# A nanobody interface with Acinetobacter LprI

The starting design is a nanobody (VHH) that sits against a helical surface of a lysozyme inhibitor LprI family protein from Acinetobacter. Every structure and effect described here comes from computational prediction, with nothing measured.

Target sequence: MKNILLILLGLLSSFSAYAQCQTGNVYTDIACYEKKLKEDKQELNKIYNGFYASLDEEGKTTLNESQKAWIVYREKECNGLMAYFAPESQGGGPYLMTLSCTVTKTAERIKELKGYLE

Starting nanobody: QVQLQESGGGLVQAGGSLRLSCAASGSISSFLSMDWDRQAPGKQRELVATITRGGSTKYADSVKGRFTISRDNAKNTVYLQMNSLKPEDTAVYYCNAFDLRGVDDDGLYWGQGTQVTVSS

Predicted structure:
Amino acid sequence: MKNILLILLGLLSSFSAYAQCQTGNVYTDIACYEKKLKEDKQELNKIYNGFYASLDEEGKTTLNESQKAWIVYREKECNGLMAYFAPESQGGGPYLMTLSCTVTKTAERIKELKGYLE
Amino acid sequence: QVQLQESGGGLVQAGGSLRLSCAASGSISSFLSMDWDRQAPGKQRELVATITRGGSTKYADSVKGRFTISRDNAKNTVYLQMNSLKPEDTAVYYCNAFDLRGVDDDGLYWGQGTQVTVSS
């Protein structure tokens, strides 16, 4: 019972880190996501470089191809397709949508690469 | 930030040769890879050749045996030697570099492209 509660609190803390950027104020949320993206790009690059170093030359080539394709996909998805469906408005709302997409995709990629290292 | 400049494109008759160059604004020795991609009108961009930091190469099937990627770290330049050119090789050729030493960017850098036109 007590150990289960501690595990649940740990999981809630993880979700709380992402929920911090969903305050309802567009410009506060943009600034929060921009900071998160910078941190996540640093994390992704660290994981990538470690994974890259562990591979032989064939593995390095395959990983480079995968990552470069993923960078292009994320750009086309978040700043292409997602942006096409964003409301035409003057405020920060459309940018918040595309930025949030970018942060989400980057966090997902971090998980994907970590999965190869387990 | 890496800047890339392609050169060596132009008009050439089928069966001819061209050598493309991609000059980088800084050292290329630590780049994870450098690639040549191409895009013909109305087609998707495709990988033509890649070279890793360790010197391993890979080619598209359509160019194997005809094209050679190489690099000169002293000149911070990557080359694409294109032999036995075919009209189907007509495209804009792009150089790109993949370098993750940057702290907060994606590390994928592109040149502006150079036109290659192969006439019969």

Residues are numbered sequentially along each chain, without an antibody numbering scheme. In the binder's CDR1 loop, L32 rests against target Y48 and Y52, while S33 hydrogen bonds to target K68 and D35 forms a salt bridge with it. In CDR2, T52 and S56 hydrogen bond to target E57, and K58 pairs with target E65. CDR3 lays F98, L100 and L108 across a surface that includes target Y48, K68 and I71, and its D106 pairs with target K41 and R74.

Each mutant is made from, and compared with, the working design, meaning the best design so far.

## CDR1 and CDR2 around target Y48, Y52 and E57

L32N with G107A is predicted to diminish binding. Binder N32 stays against target Y48 and hydrogen bonds to N45, but gives up leucine's packing with target Y52 and the backbone bonds to Y52 and N64. Binder A107 gains contact with target I71, while S33 and T52 switch hydrogen-bond partners. This rearrangement may be the cost, though neither replacement can be blamed alone.

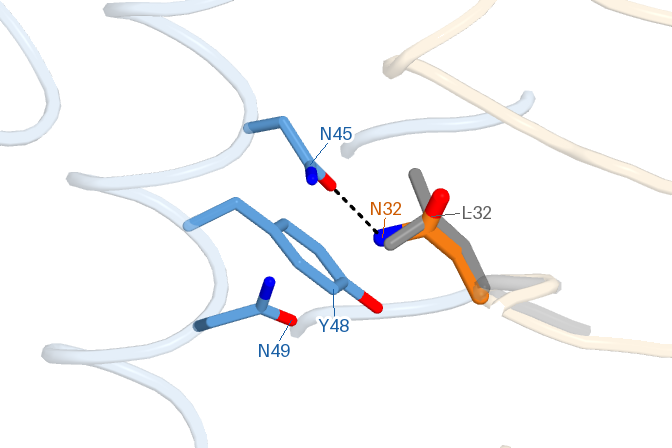
L32N near target N45, Y48 and N49, with the old binder laid onto the new pose; close-ups show the old side chain in gray, the new one in orange and target residues in blue. Here and below, any dashes link polar atoms that lie close in one sampled model; a bond that most other predictions lack is treated as absent in the text.

G54P is expected to hurt. Binder G54 only grazes target E57, whereas proline presses against E57 and K60. However, binder T52 loses its hydrogen bond to target E57, and D104 leaves target K38. Proline restricts the backbone and may distort a CDR2 turn that glycine accommodates easily.

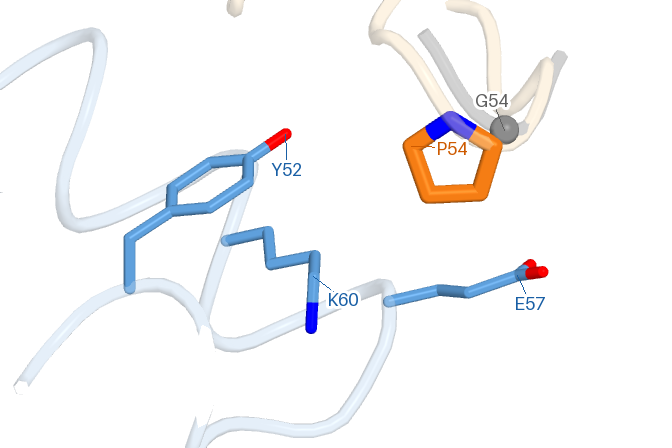
G54P beside target Y52, E57 and K60.

With L32E and D104R, predicted affinity falls sharply. In the working design, these positions lie against target Y48 and Y52 and against target K38, respectively. The mutant cannot be placed reliably, so its contacts are unknown. A carboxylate against aromatic rings and an arginine beside a lysine are both plausible liabilities.

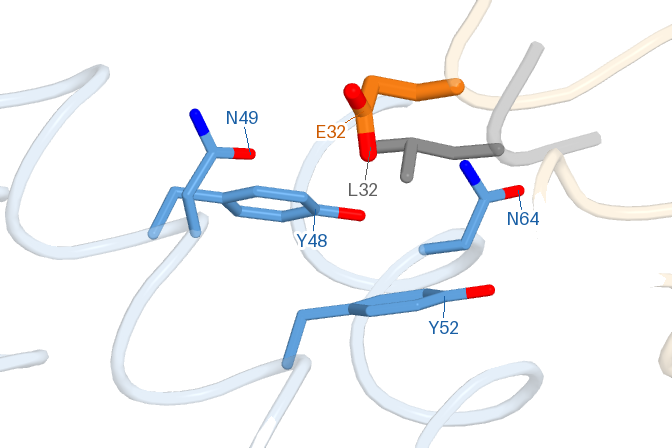
L32E with target Y48, N49, Y52 and N64.

## CDR3 near target N45, and the CDR2 turn

G102R is predicted to boost binding, and it enters the working design. Binder residue 102 hydrogen bonds to target N45 through its backbone both before and after. Binder L100 gains a backbone bond to the same asparagine, while D104 loses target K38 and D106 comes near the like-charged target E75. The arginine side chain has no evident partner, so the benefit may be indirect, perhaps from a less flexible loop.

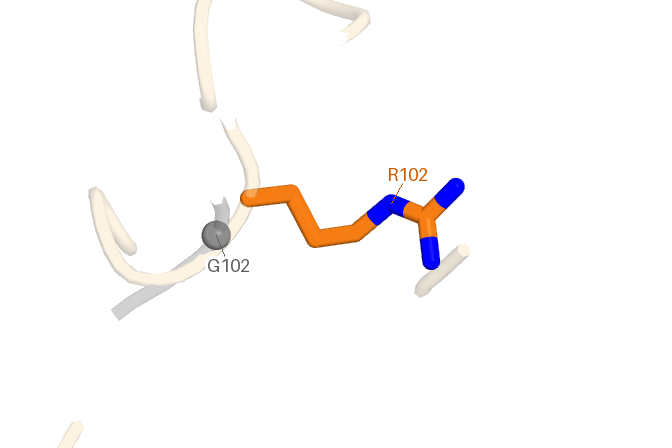
G102R, with no target residue close enough to be drawn.

L100T is predicted to destabilize the complex. Binder T100 keeps the backbone bond to target N45 and the contact with Y48, and adds a hydrogen bond to target N49, but no longer packs against N45. The new polar bond apparently does not repay the loss of leucine's longer nonpolar surface.

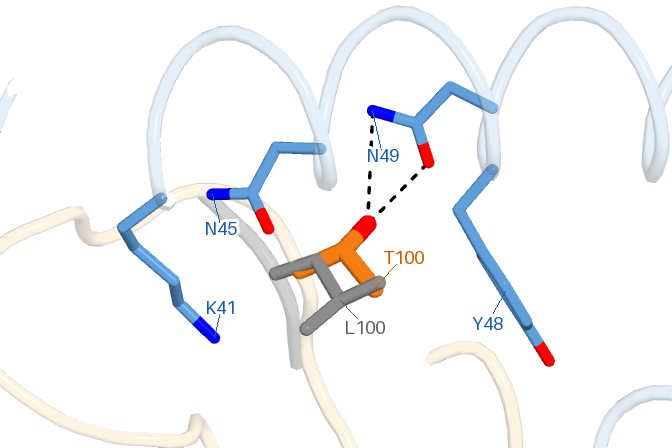
L100T among target K41, N45, Y48 and N49.

G54H is predicted to be very harmful. Glycine at this binder position hardly reaches target E57, and histidine leaves no dependable model of the complex. Taken with the proline mutant, this suggests that the turn needs glycine's small size or its backbone freedom.

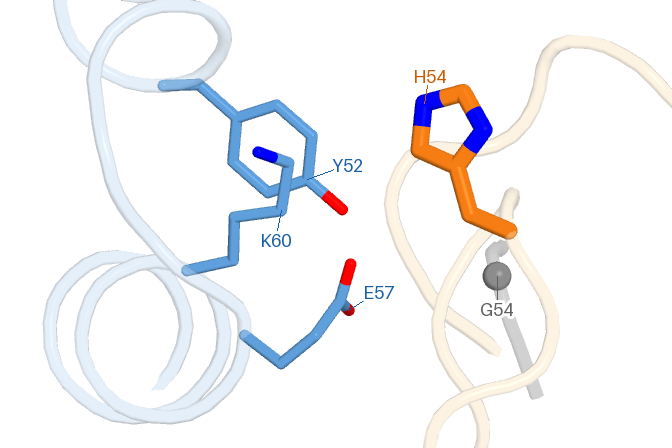
G54H near target Y52, E57 and K60.

## The center of the interface around target K68

Predicted affinity rises with F98L, which is carried forward. Binder F98 spreads over target Y48, N64, Q67, K68 and I71, while leucine touches only Q67 and K68. Nearby, binder N96 gains a hydrogen bond to target K68, and S33 settles against target N64. Binder D106 loses both its salt bridge to target R74 and its unfavorable approach to E75. The smaller side chain may let its neighbors seat better, even though it touches less of the target itself.

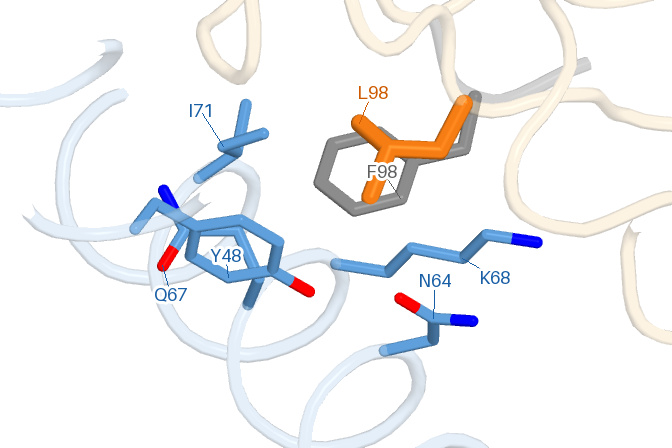
F98L against target Y48, N64, Q67, K68 and I71.

A97K with L98N is predicted to diminish binding greatly. Binder A97 has no consistent target contact, L98 lies against target Q67 and K68, and the mutant yields no trustworthy arrangement to compare. Asparagine may sacrifice nonpolar packing, or lysine may disturb the base of CDR3; the pair does not separate these possibilities.

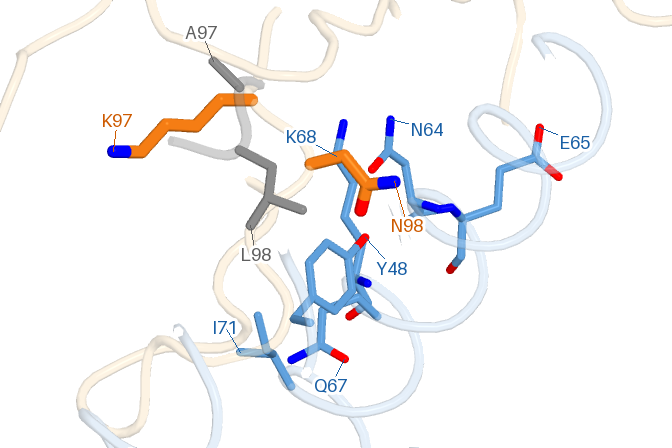
L98N and A97K, laid onto the earlier design's pose, with target Y48, N64, E65, Q67, K68 and I71.

D35L is expected to hurt badly. Binder L35 still touches target K68 but cannot form aspartate's salt bridge. Elsewhere, binder D106 pairs with target K41, and D105 approaches the like-charged target E75. Because this replacement comes alone, it is good evidence that target K68 needs a countercharge where the binder covers it.

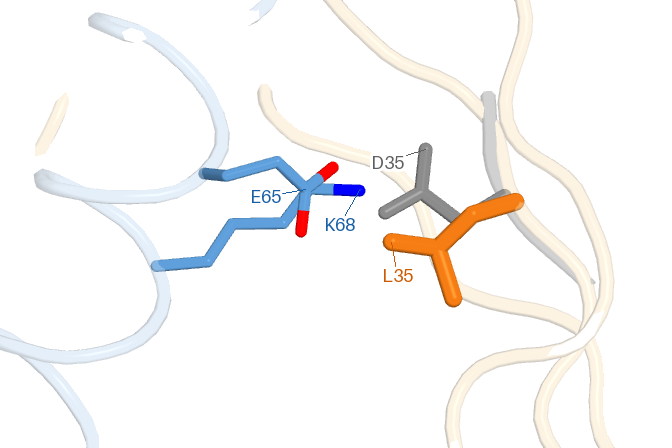
D35L beside target E65 and K68.

L108Y is predicted to be harmful. Leucine and tyrosine both rest on target K68 and I71, and binder D106 even gains a salt bridge to target K41. The contacts do not explain the result, although the larger, more rigid ring may fit less well.

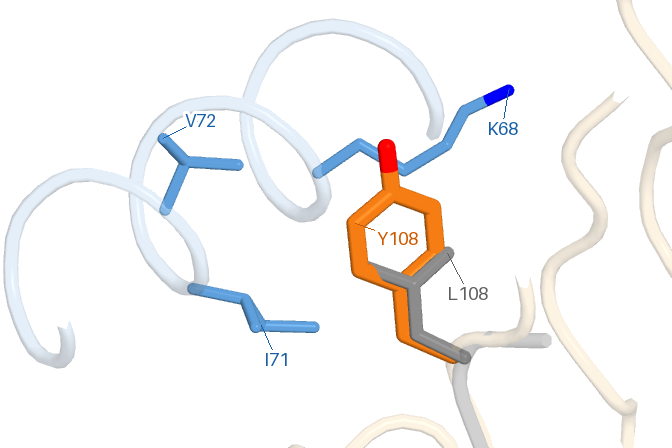
L108Y with target K68, I71 and V72.

Together, G54D and L98T are predicted to destabilize the complex severely. No reliable placement shows what becomes of binder G54's slight contact with target E57 or L98's packing against target Q67 and K68. Aspartate removes the turn's glycine and could repel target E57, while threonine is shorter and more polar than leucine. Either could be responsible.

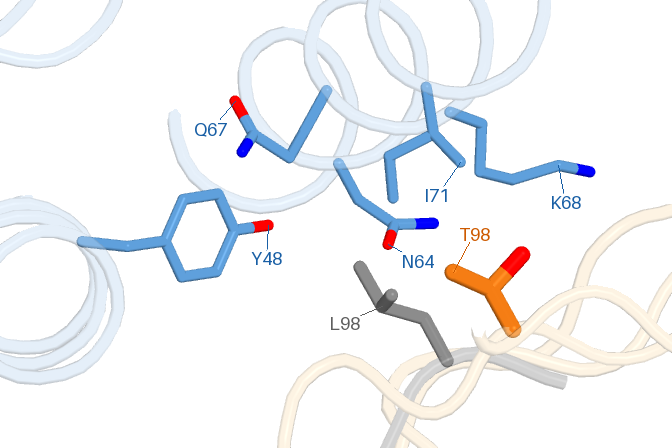
L98T with target Y48, N64, Q67, K68 and I71.

## The flanking loops and their links to the center

Predicted affinity drops steeply with V103Y and D104H. In the working design at this stage, binder V103 nestles among target L44, N45 and Y48, with backbone bonds to N45 and Q67. Binder D104 lies against target K41 and forms a salt bridge with R74. In the mutant, Y103 lies instead on target K38 and Q42, and H104 only brushes target K41. The loop seems to lose its seat, whether through added bulk, lost charge or both.

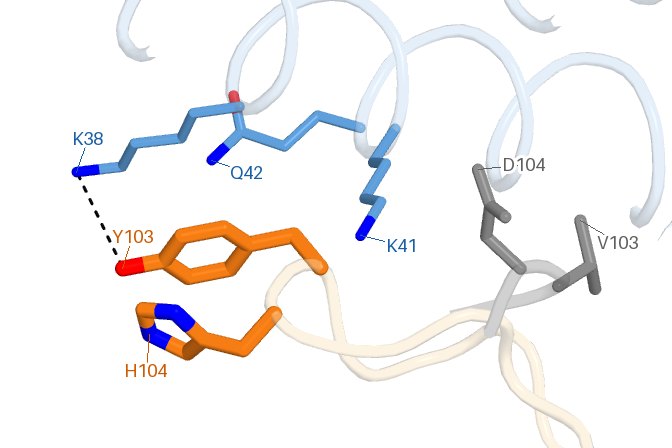
V103Y and D104H near target K38, K41 and Q42, with the old binder laid onto the new pose.

L32S with S56Y is predicted to stabilize the complex, and both join the working design. Binder S32 gives up leucine's contact with target Y48 but stays against Y52, and it hydrogen bonds to target N64 and, through its backbone, to Y52. Binder Y56 trades serine's hydrogen bond to target E57 for broader packing across E57, E58 and T61. Binder S33 also bonds to target N64, T50 meets target T61, and L100 reaches target Y52. Either the wider CDR2 footprint or the polar bonds in CDR1 could supply the gain.

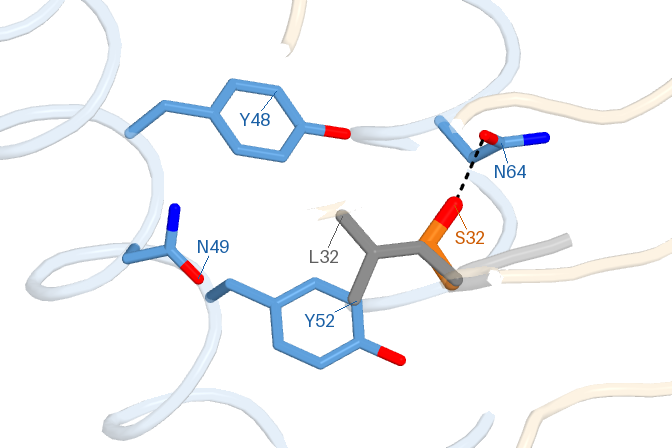
L32S among target Y48, N49, Y52 and N64.

The mutant carrying Y56S and D104N is predicted to diminish binding. Binder S56 touches only target E57, and T50 loses target T61. Binder N104 remains against target K41, but a neutral hydrogen bond takes the place of the salt bridge to R74. Both changes plausibly weaken their part of the interface.

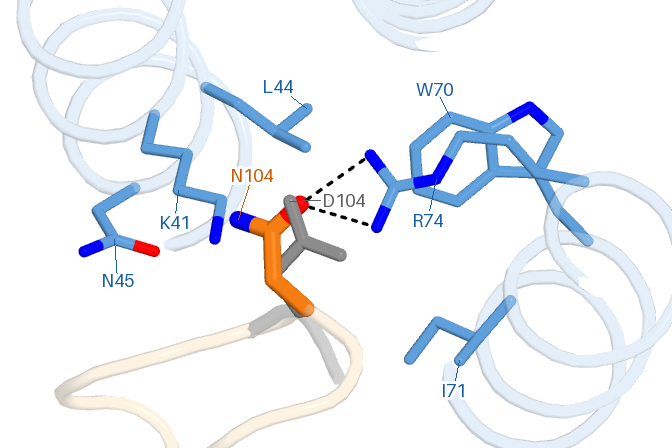
D104N with target K41, L44, N45, W70, I71 and R74.

T52R with V103A is expected to hurt a great deal. Binder R52 exchanges threonine's hydrogen bond to target E57 for a salt bridge and also reaches target Y52 and K60. Meanwhile, binder S32 loses its hold on target Y52 and N64. Binder A103 touches only target Q42, without valine's packing or backbone bonds. New salt bridges, including those from binder D106 to target K41 and R74, apparently cannot offset these losses.

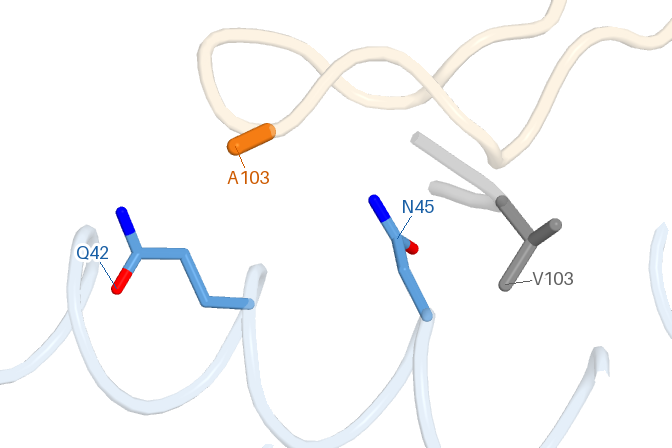
V103A near target Q42 and N45, with the old binder laid onto the new pose.

With Y56S alone, predicted affinity falls. Serine keeps contact with target E57 but cannot span E58 and T61, and binder T50 again parts from T61. This isolates a contribution from the tyrosine, probably through its ring lying across the helix surface. It also means the earlier loss with Y56S and D104N need not be due to D104N.

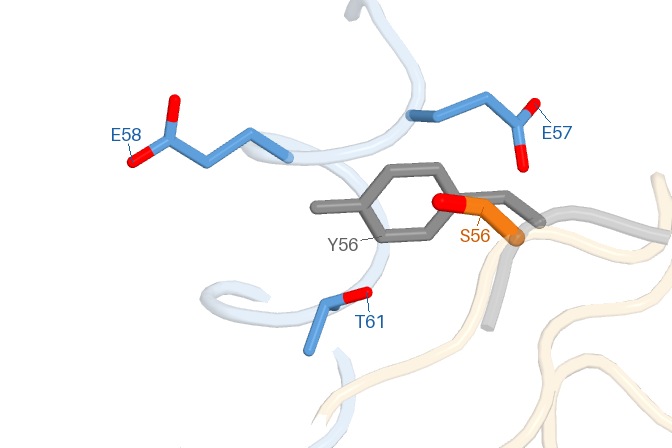
Y56S against target E57, E58 and T61.

L100A with D105P is predicted to be harmless but no real help, so the working design stays as it is. Binder A100 keeps the backbone bond to target N49 while losing the one to N45 and the packing against Y48 and Y52. Binder P105 swaps aspartate's salt bridges with target K41 and R74 for packing against I71, R74 and E75, and binder D104 also loses its bridge to R74. Gains and losses may cancel, or neither replacement may matter much.

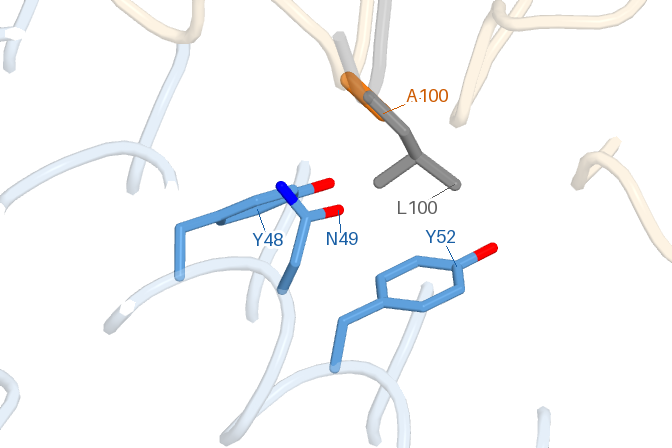
L100A beside target Y48, N49 and Y52.

S32L with L98F, which restores the starting residues at both positions, is predicted to destabilize the complex. Both larger side chains reach target Y48, and binder F98 again covers target N64, Q67, K68 and I71. Binder N96 loses its hydrogen bond to target K68, S33 switches from target N64 to K68, and T50 leaves target T61. Extra bulk in the center may unseat its neighbors, in keeping with the result for F98L alone.

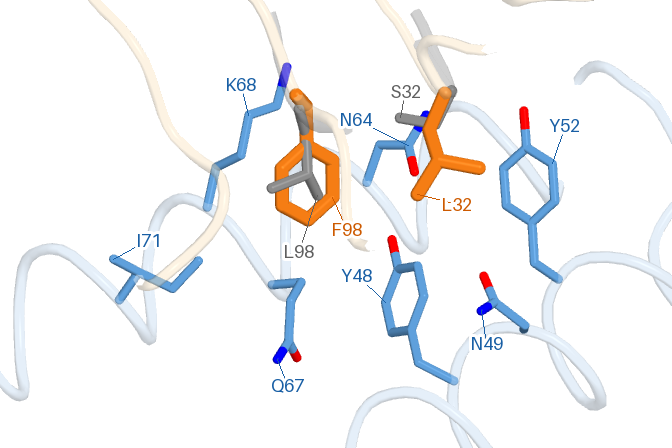
L98F and S32L with target Y48, N49, Y52, N64, Q67, K68 and I71.

## The whole interface

The best design overall carries L32S, S56Y, F98L and G102R. It is predicted to bind far better than the starting nanobody, and its interface is modelled with confidence.

Final nanobody: QVQLQESGGGLVQAGGSLRLSCAASGSISSFSSMDWDRQAPGKQRELVATITRGGYTKYADSVKGRFTISRDNAKNTVYLQMNSLKPEDTAVYYCNALDLRRVDDDGLYWGQGTQVTVSS

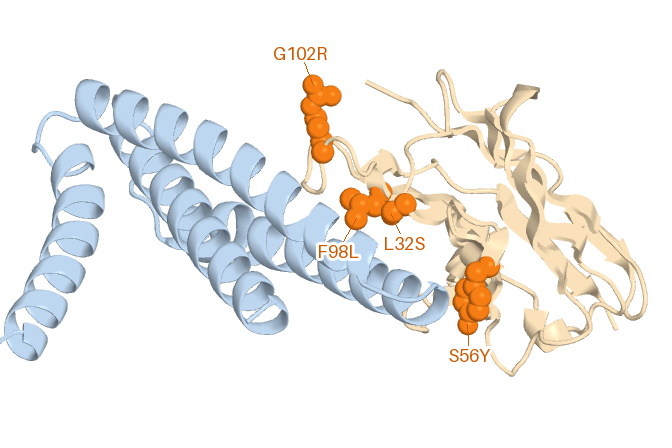
The whole final complex, with the target in pale blue, the binder in pale orange and the side chains that differ from the start as orange spheres.

At the center, the predictions favor an acidic partner for target K68, supplied by binder D35 and accompanied by a hydrogen bond from N96. Beside them, medium aliphatic side chains suit binder positions 98 and 108, where leucine outperforms the aromatic alternatives tried. Binder S32 and S33 offer small polar groups to target N64, although the value of S32 alone is not established.

In CDR2, the predictions favor tyrosine at 56, spanning target E57, E58 and T61, and glycine at 54. In CDR3, they favor arginine over glycine at 102, within a stretch whose backbone bonds to target N45. Leucine is preferred to threonine at binder position 100, though alanine is tolerated alongside D105P. Binder V103 against target L44, N45 and Y48, and D104 near target K41 and R74, appear worth keeping, but that evidence comes only from paired replacements.

The predictions argue most directly against exchanging the charge at binder position 35 for a nonpolar group, replacing glycine 54, shrinking tyrosine 56 and crowding the center with aromatic rings. Paired replacements also cast doubt on polar side chains at 98. Added contact alone is a poor guide on this target, because a replacement that touches more of the surface can cost its neighbors their hydrogen bonds.